Researcher: A tyrosine in one of the target's loops sits among several side chains of the starting binder. The target is a GIY-YIG domain-containing protein from Katanobacteria, possibly just one domain of it: MYHVYLLKDDSSKLYLGYSRNLKLAMDQHLHGKIAATRRMNNPFLYYYESYDDEHIAKEREKDLKSYGQSYSDLLKRIQLHIV

The starting design is a 94-residue minibinder: SFDKEEEKIDKIFKKIYGISFEEFIENAKKNGPENVRHFLFNLSLDKLDDLEEKKELIKIIEEIIEKLPDSLSKKDLKKIKKAAKEAIKEIRKQ

The two are predicted to dock like this:
Amino acid sequence: MYHVYLLKDDSSKLYLGYSRNLKLAMDQHLHGKIAATRRMNNPFLYYYESYDDEHIAKEREKDLKSYGQSYSDLLKRIQLHIV
Amino acid sequence: SFDKEEEKIDKIFKKIYGISFEEFIENAKKNGPENVRHFLFNLSLDKLDDLEEKKELIKIIEEIIEKLPDSLSKKDLKKIKKAAKEAIKEIRKQ
């Protein structure tokens, strides 16, 4: 399984990540082993999506990393779920 | 000079994000200031291997600020500029 995910912190900062092992990635973030997310305060797994095809997952990651319409649509969907 | 500089910026941007810098600016105009701030935060977290790429990344951030739409509120512009300053600081630490 191949995962595209968002971490969120106490300041509402969002980190967009990719992993083949989501449990390991989260353990690394939470224990400060990932320099990139050490600046985040209490990061938690806010959202993830999983694919059984790496090509599809990489295309999704690339699409979201454009921070365009697909990214905006995702955030709207996630925020509607919380409300 | 300017043409060569813009060509370097576009090459690095396409390498990292898979879209042109112009397309990113159009997305920012269409989708709003939150997307720009999220981009800047995540951009500062990307590891680049060499000093030249880091310098070009800082220039990309400066170019984004210059090309922000005039319609942005003073509040949104301030938040984006703060995010840009933090991103440049983090890139220089690398």

Modeller: That tyrosine is Y67, and the binder's third helix lies against it. Every structure and outcome we discuss is computed, not measured.

Researcher: Take a binder mutant with F to M at position 24, F to Q at 41 and N to D at 42.

Modeller: Computed binding goes down. Binder F41 rests on target K13, L14, R39 and M40, while N42 hydrogen-bonds to target Y67 and the L14 and L16 backbone. The mutant has no reliable placement, but aspartate would lack asparagine's hydrogen-bond donor.

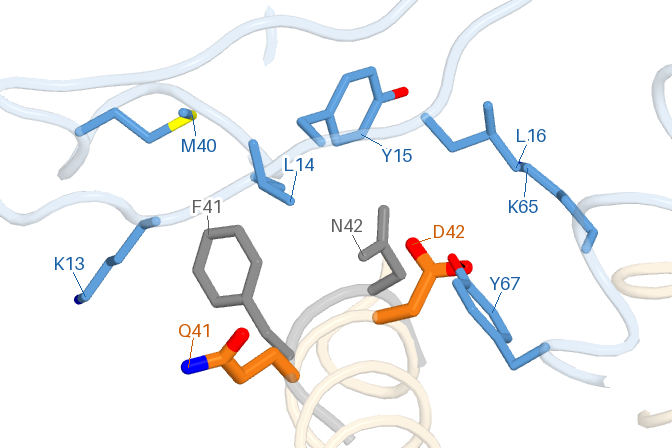
The swaps at 41 and 42 near target L14, L16 and Y67, with old side chains gray, new ones orange and target residues blue. These views use one predicted model apiece and draw its polar contacts as dashes; the description keeps to bonds found in a majority of the models.

Researcher: And K to A at position 30, with F to Q at 41?

Modeller: A predicted loss, with no dependable pose. Binder K30 only grazes target Q69, so suspicion falls on glutamine, present in both mutants, though never alone.

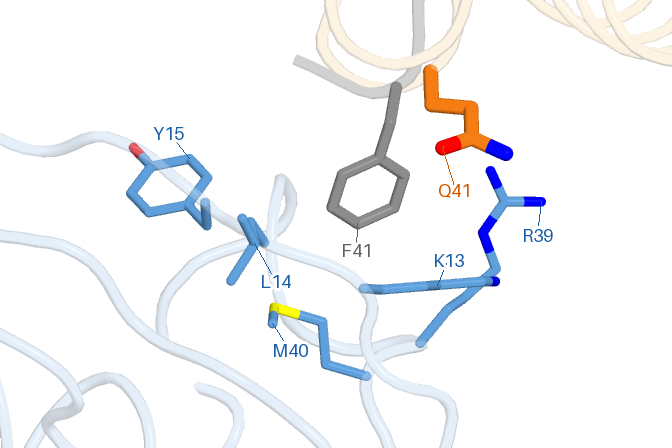
F to Q at 41, near target K13, L14 and M40.

Researcher: What about N to G at both positions 31 and 35?

Modeller: That is less likely to bind, by the model. Both asparagines hydrogen-bond to target S72, and binder N35 also bonds to the backbone of target Y67 and G68. The new pose is uncertain, but glycine removes those side chains and may loosen the helices.

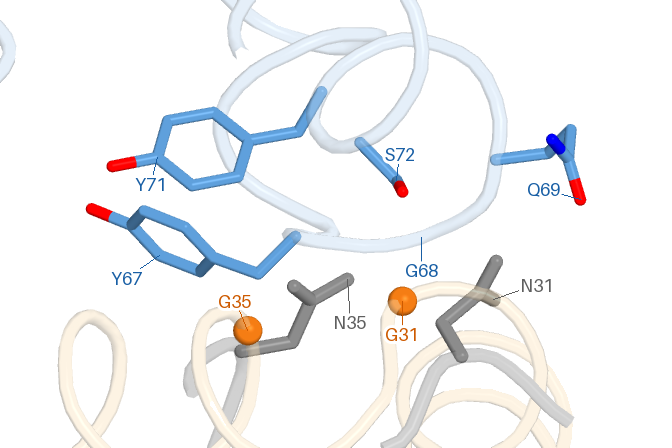
N to G at 31 and 35, near target Y67, G68 and S72.

Researcher: N to F at position 31, with N to Q at 42?

Modeller: A predicted gain, making this the incumbent. In the binder's second helix, F31 gives up the bond to target S72 but covers G68 and Q69; glycine plausibly leaves room for a ring. Binder Q42 retains the bond to the target's L16 backbone, loses those to L14 and Y67, and leans on Y15, L16 and Y67. Either swap could be responsible.

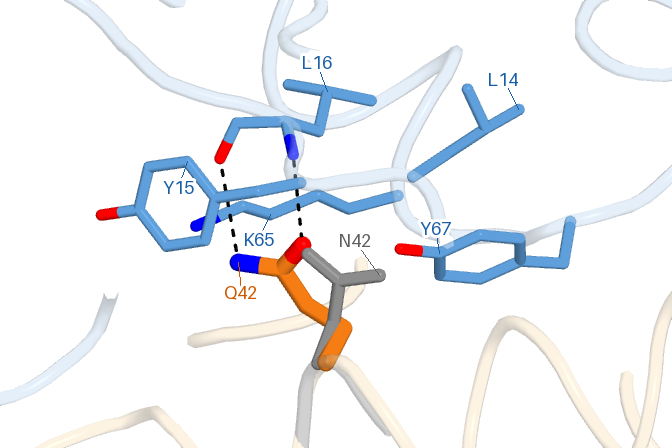
N to Q at 42, near target Y15, L16 and Y67.

Researcher: K to Q at position 15, S to Y at 44 and E to W at 90?

Modeller: The modelled interaction gets much weaker, and the placement is unclear. Binder S44 hydrogen-bonds to target R39, and E90 forms a salt bridge with it. Bulky rings probably serve that arginine poorly.

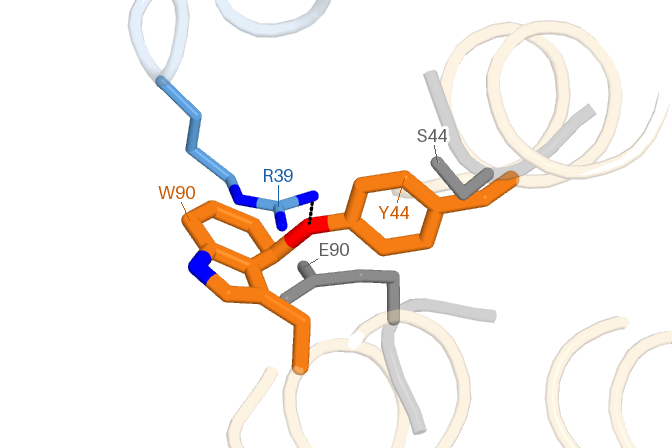
The swaps at 44 and 90, beside target R39.

Researcher: E to I at position 23, F to A at 39 and F to P at 41?

Modeller: Computed binding goes up sharply, and all three swaps enter the incumbent. Binder A39 still touches target Y67, while P41 leaves target K13, L14 and M40 for A36. Position 23 has no lasting contact either way. The pose shifts: binder Y17 reaches target Y67, Q42 hydrogen-bonds to it, and H38 meets target L14, though binder S44 loses its bond to target R39. Shedding two rings may let the helix seat better, but no swap is isolated.

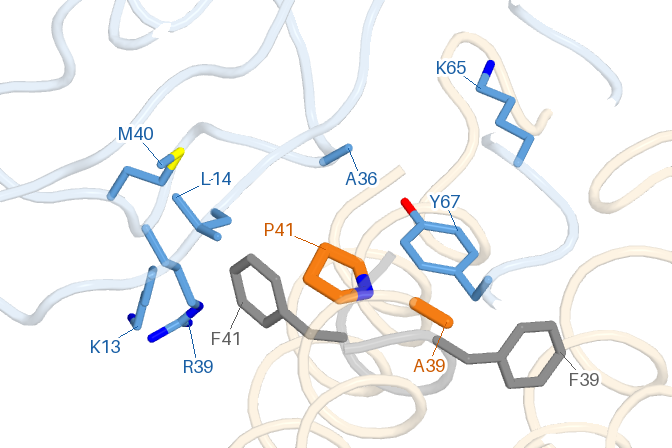
The swaps at 39 and 41, near target A36 and Y67.

Researcher: N to S at position 35, with E to K at 86?

Modeller: A large predicted loss, without a settled pose. Serine may be too short to bridge the target's Y67 backbone and S72. Binder E86, in the fifth helix, pairs with target K13, which lysine should repel.

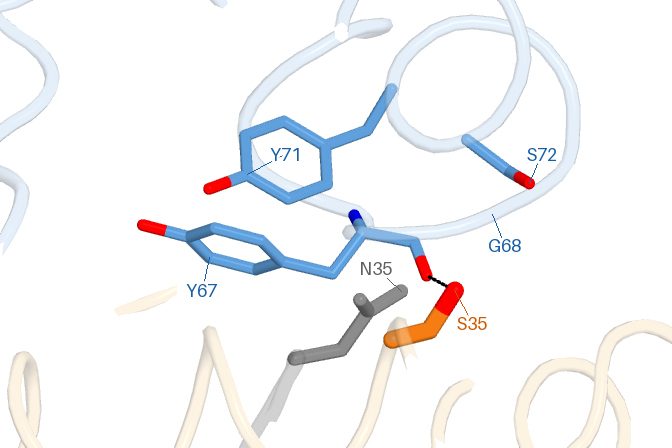
N to S at 35, near target Y67 and S72.

Researcher: I to L at position 19, H to Y at 38 and Q to L at 42?

Modeller: This is computed to be strongly unfavorable, and no clear pose emerges. Binder I19 touches target S66, and H38 nestles against target L14, Y67 and Y71, hydrogen-bonding to Y71. Tyrosine might not fit there, and leucine cannot make glutamine's hydrogen bonds.

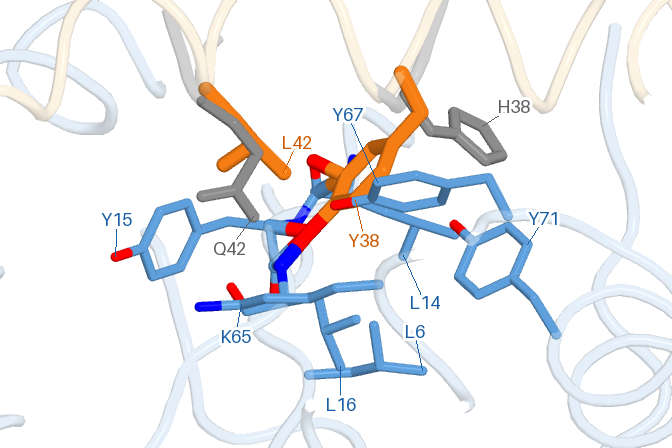
The swaps at 38 and 42, near target L16, Y67 and Y71.

Researcher: H to M at position 38, with S to T at 44?

Modeller: Computed binding falls steeply, leaving the pose in doubt. Methionine cannot reproduce histidine's bond to target Y71. Binder S44, in a loop, lies against target A35 and bonds backbone to backbone with A36, an approach threonine's branch could hinder.

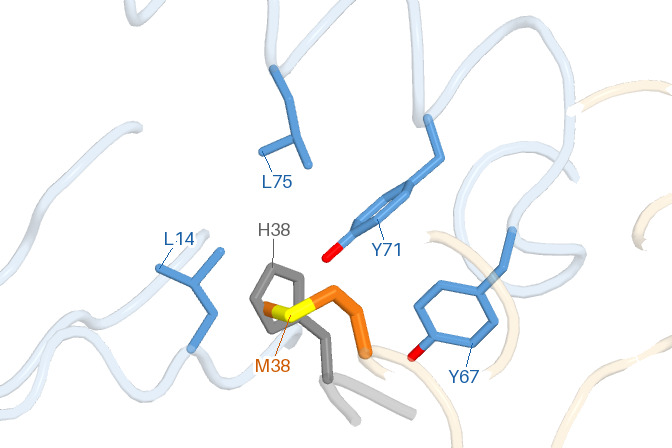
H to M at 38, near target L14, Y67 and Y71.

Researcher: N to F at position 35, with E to K at 86?

Modeller: The mutant is far less likely to bind, by the model, and has no trustworthy placement. Phenylalanine forfeits asparagine's hydrogen bonds, but the charge reversal near target K13 could equally explain it.

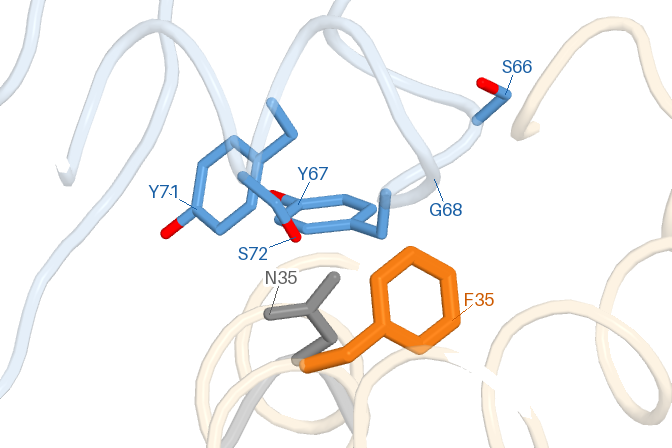
N to F at 35, laid onto the incumbent's pose near target Y67 and S72.

Researcher: F to K at position 31, P to F at 41 and K to E at 78?

Modeller: The modelled interaction gets far weaker. Binder K31 still touches target G68 and Q69, adding a hydrogen bond to Q69, and F41 returns to target K13, L14 and M40. Position 78 stays out of steady contact. But the pose shifts, parting binder S44 from target A35 and A36, and binder H38 from target L14. Those contacts may matter more than the regained ones.

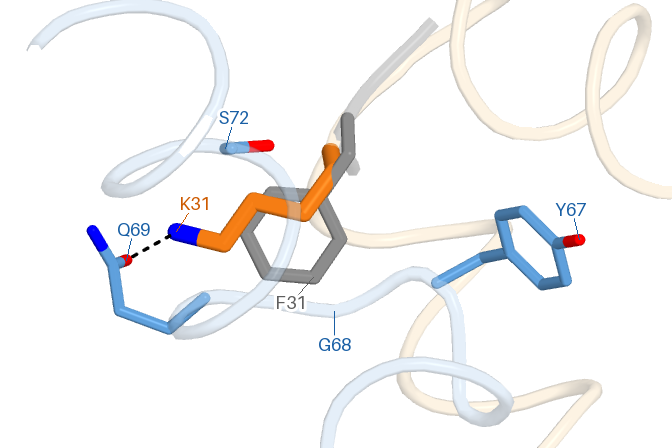
F to K at 31, near target G68 and Q69.

Researcher: F to N at position 31, S to Q at 44 and E to D at 86?

Modeller: A heavy predicted loss, with the pose unresolved. The ring over target G68 disappears, glutamine may crowd target A35, and aspartate may fall short of target K13.

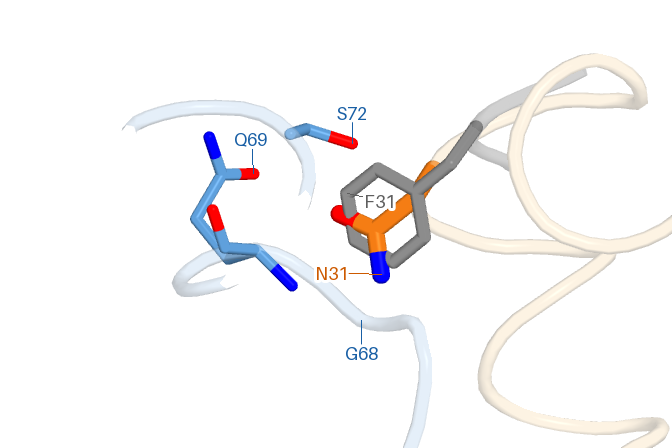
F to N at 31, near target G68, Q69 and S72.

Researcher: E to Q at position 86, with E to L at 90?

Modeller: Computed binding drops a long way. In the incumbent these glutamates form salt bridges, E86 with target K13 and E90 with target R38 and R39. The mutant's placement is unreliable, but neutral side chains cannot balance those charges.

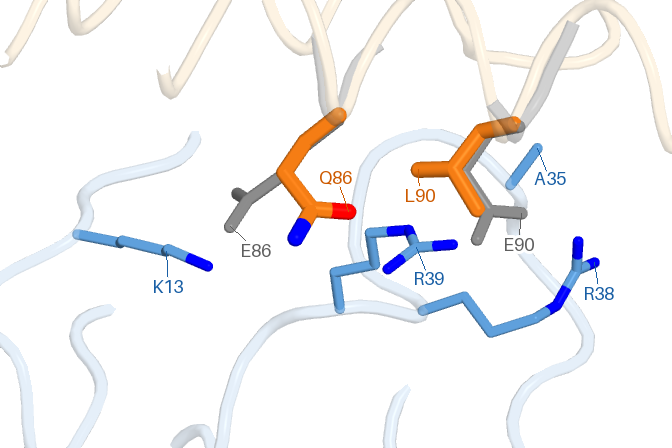
The swaps at 86 and 90, laid onto the incumbent's pose near target K13, R38 and R39.

Researcher: F to T at position 24, A to V at 39 and S to L at 44?

Modeller: That is computed to be very unfavorable, with no convincing pose. Binder F24 merely brushes target S66, though it may support the binder's fold. Valine and leucine add bulk where small residues meet target Y67 and A35, possibly too much.

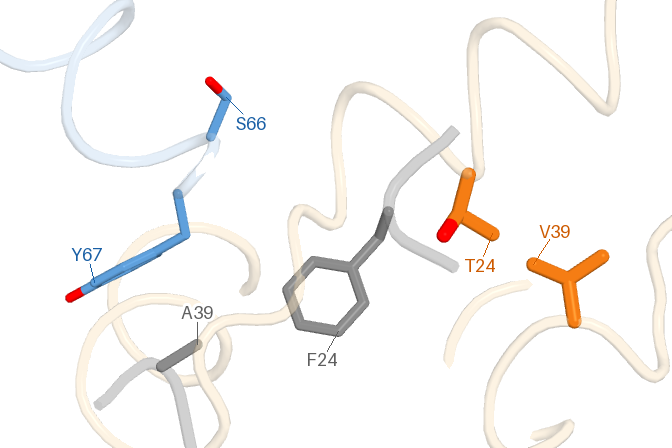
The swaps at 24 and 39, laid onto the incumbent's pose near target S66 and Y67.

Researcher: P to S at position 41, with K to V at 89?

Modeller: The predicted loss is large. Valine removes a positive charge near target R39, but neither new residue keeps a steady contact. Again binder S44 leaves target A35 and A36, and binder H38 leaves target L14, suggesting that proline helps hold this arrangement.

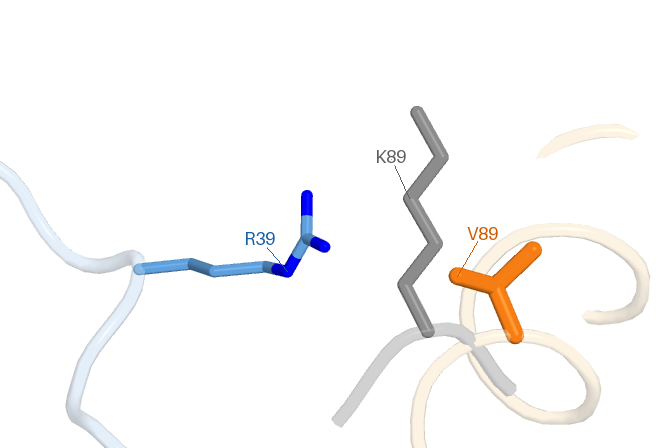
K to V at 89, beside target R39.

Researcher: N to P at position 27, K to E at 89 and K to W at 93?

Modeller: The modelled interaction weakens greatly, and the pose is uncertain. Removing two lysines near target R39 should ease repulsion, so charge offers no obvious explanation. Proline may distort the second helix where binder N27 meets target G68.

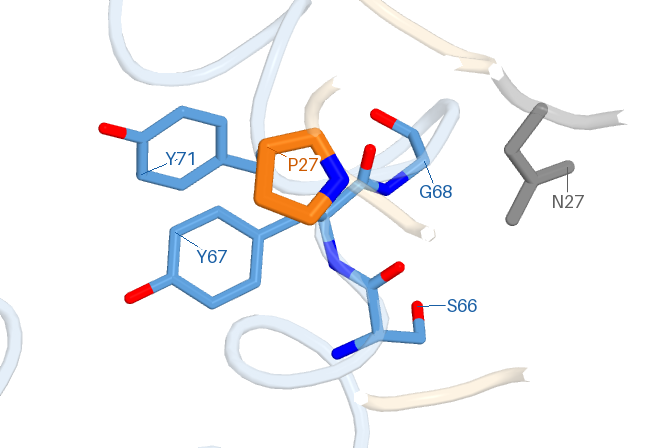
N to P at 27, laid onto the incumbent's pose near target Y67 and G68.

Researcher: Y to F at position 17, F to K at 31 and P to F at 41?

Modeller: Much less likely to bind, by the model, and without a firm placement. Binder Y17, which touches target Y67, loses only its hydroxyl. The other two swaps also shared an earlier predicted loss, making them likelier causes.

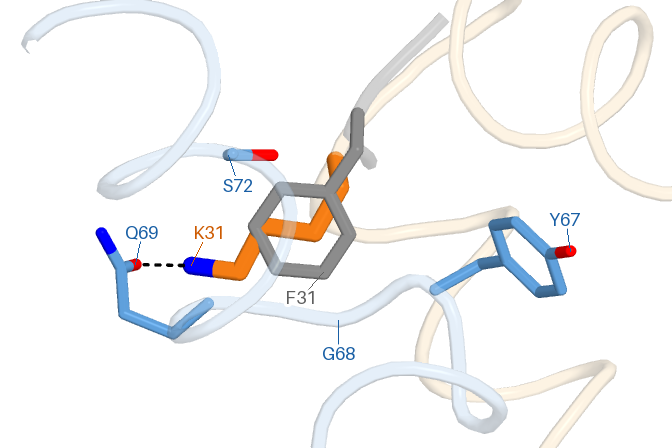
F to K at 31, near target G68 and Q69.

Researcher: Which design is best overall?

Modeller: The incumbent carrying I23, F31, A39, P41 and Q42 has a confidently modelled interface and is predicted to be far more likely to bind than the start: SFDKEEEKIDKIFKKIYGISFEIFIENAKKFGPENVRHALPQLSLDKLDDLEEKKELIKIIEEIIEKLPDSLSKKDLKKIKKAAKEAIKEIRKQ

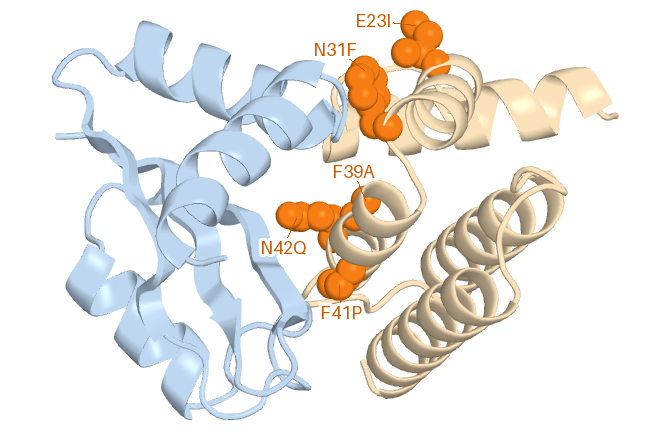
The final complex, with the target pale blue, the binder pale orange and side chains that differ from the start as orange spheres.

Researcher: What does this target want from a binder?

Modeller: The predictions favor surrounding target Y67 with hydrogen-bonding side chains at binder positions 35, 38 and 42, specifically asparagine, histidine and glutamine, plus a small alanine at 39. They favor phenylalanine at 31 over target G68 and Q69, proline at 41 and serine at 44 against target A36, and glutamates at 86 and 90 facing target K13, R38 and R39. Because swaps always come in groups, each preference is an inference. The predictions argue against adding bulk at 39 or 44, replacing the proline, stripping those hydrogen bonds, or neutralizing or reversing the glutamates.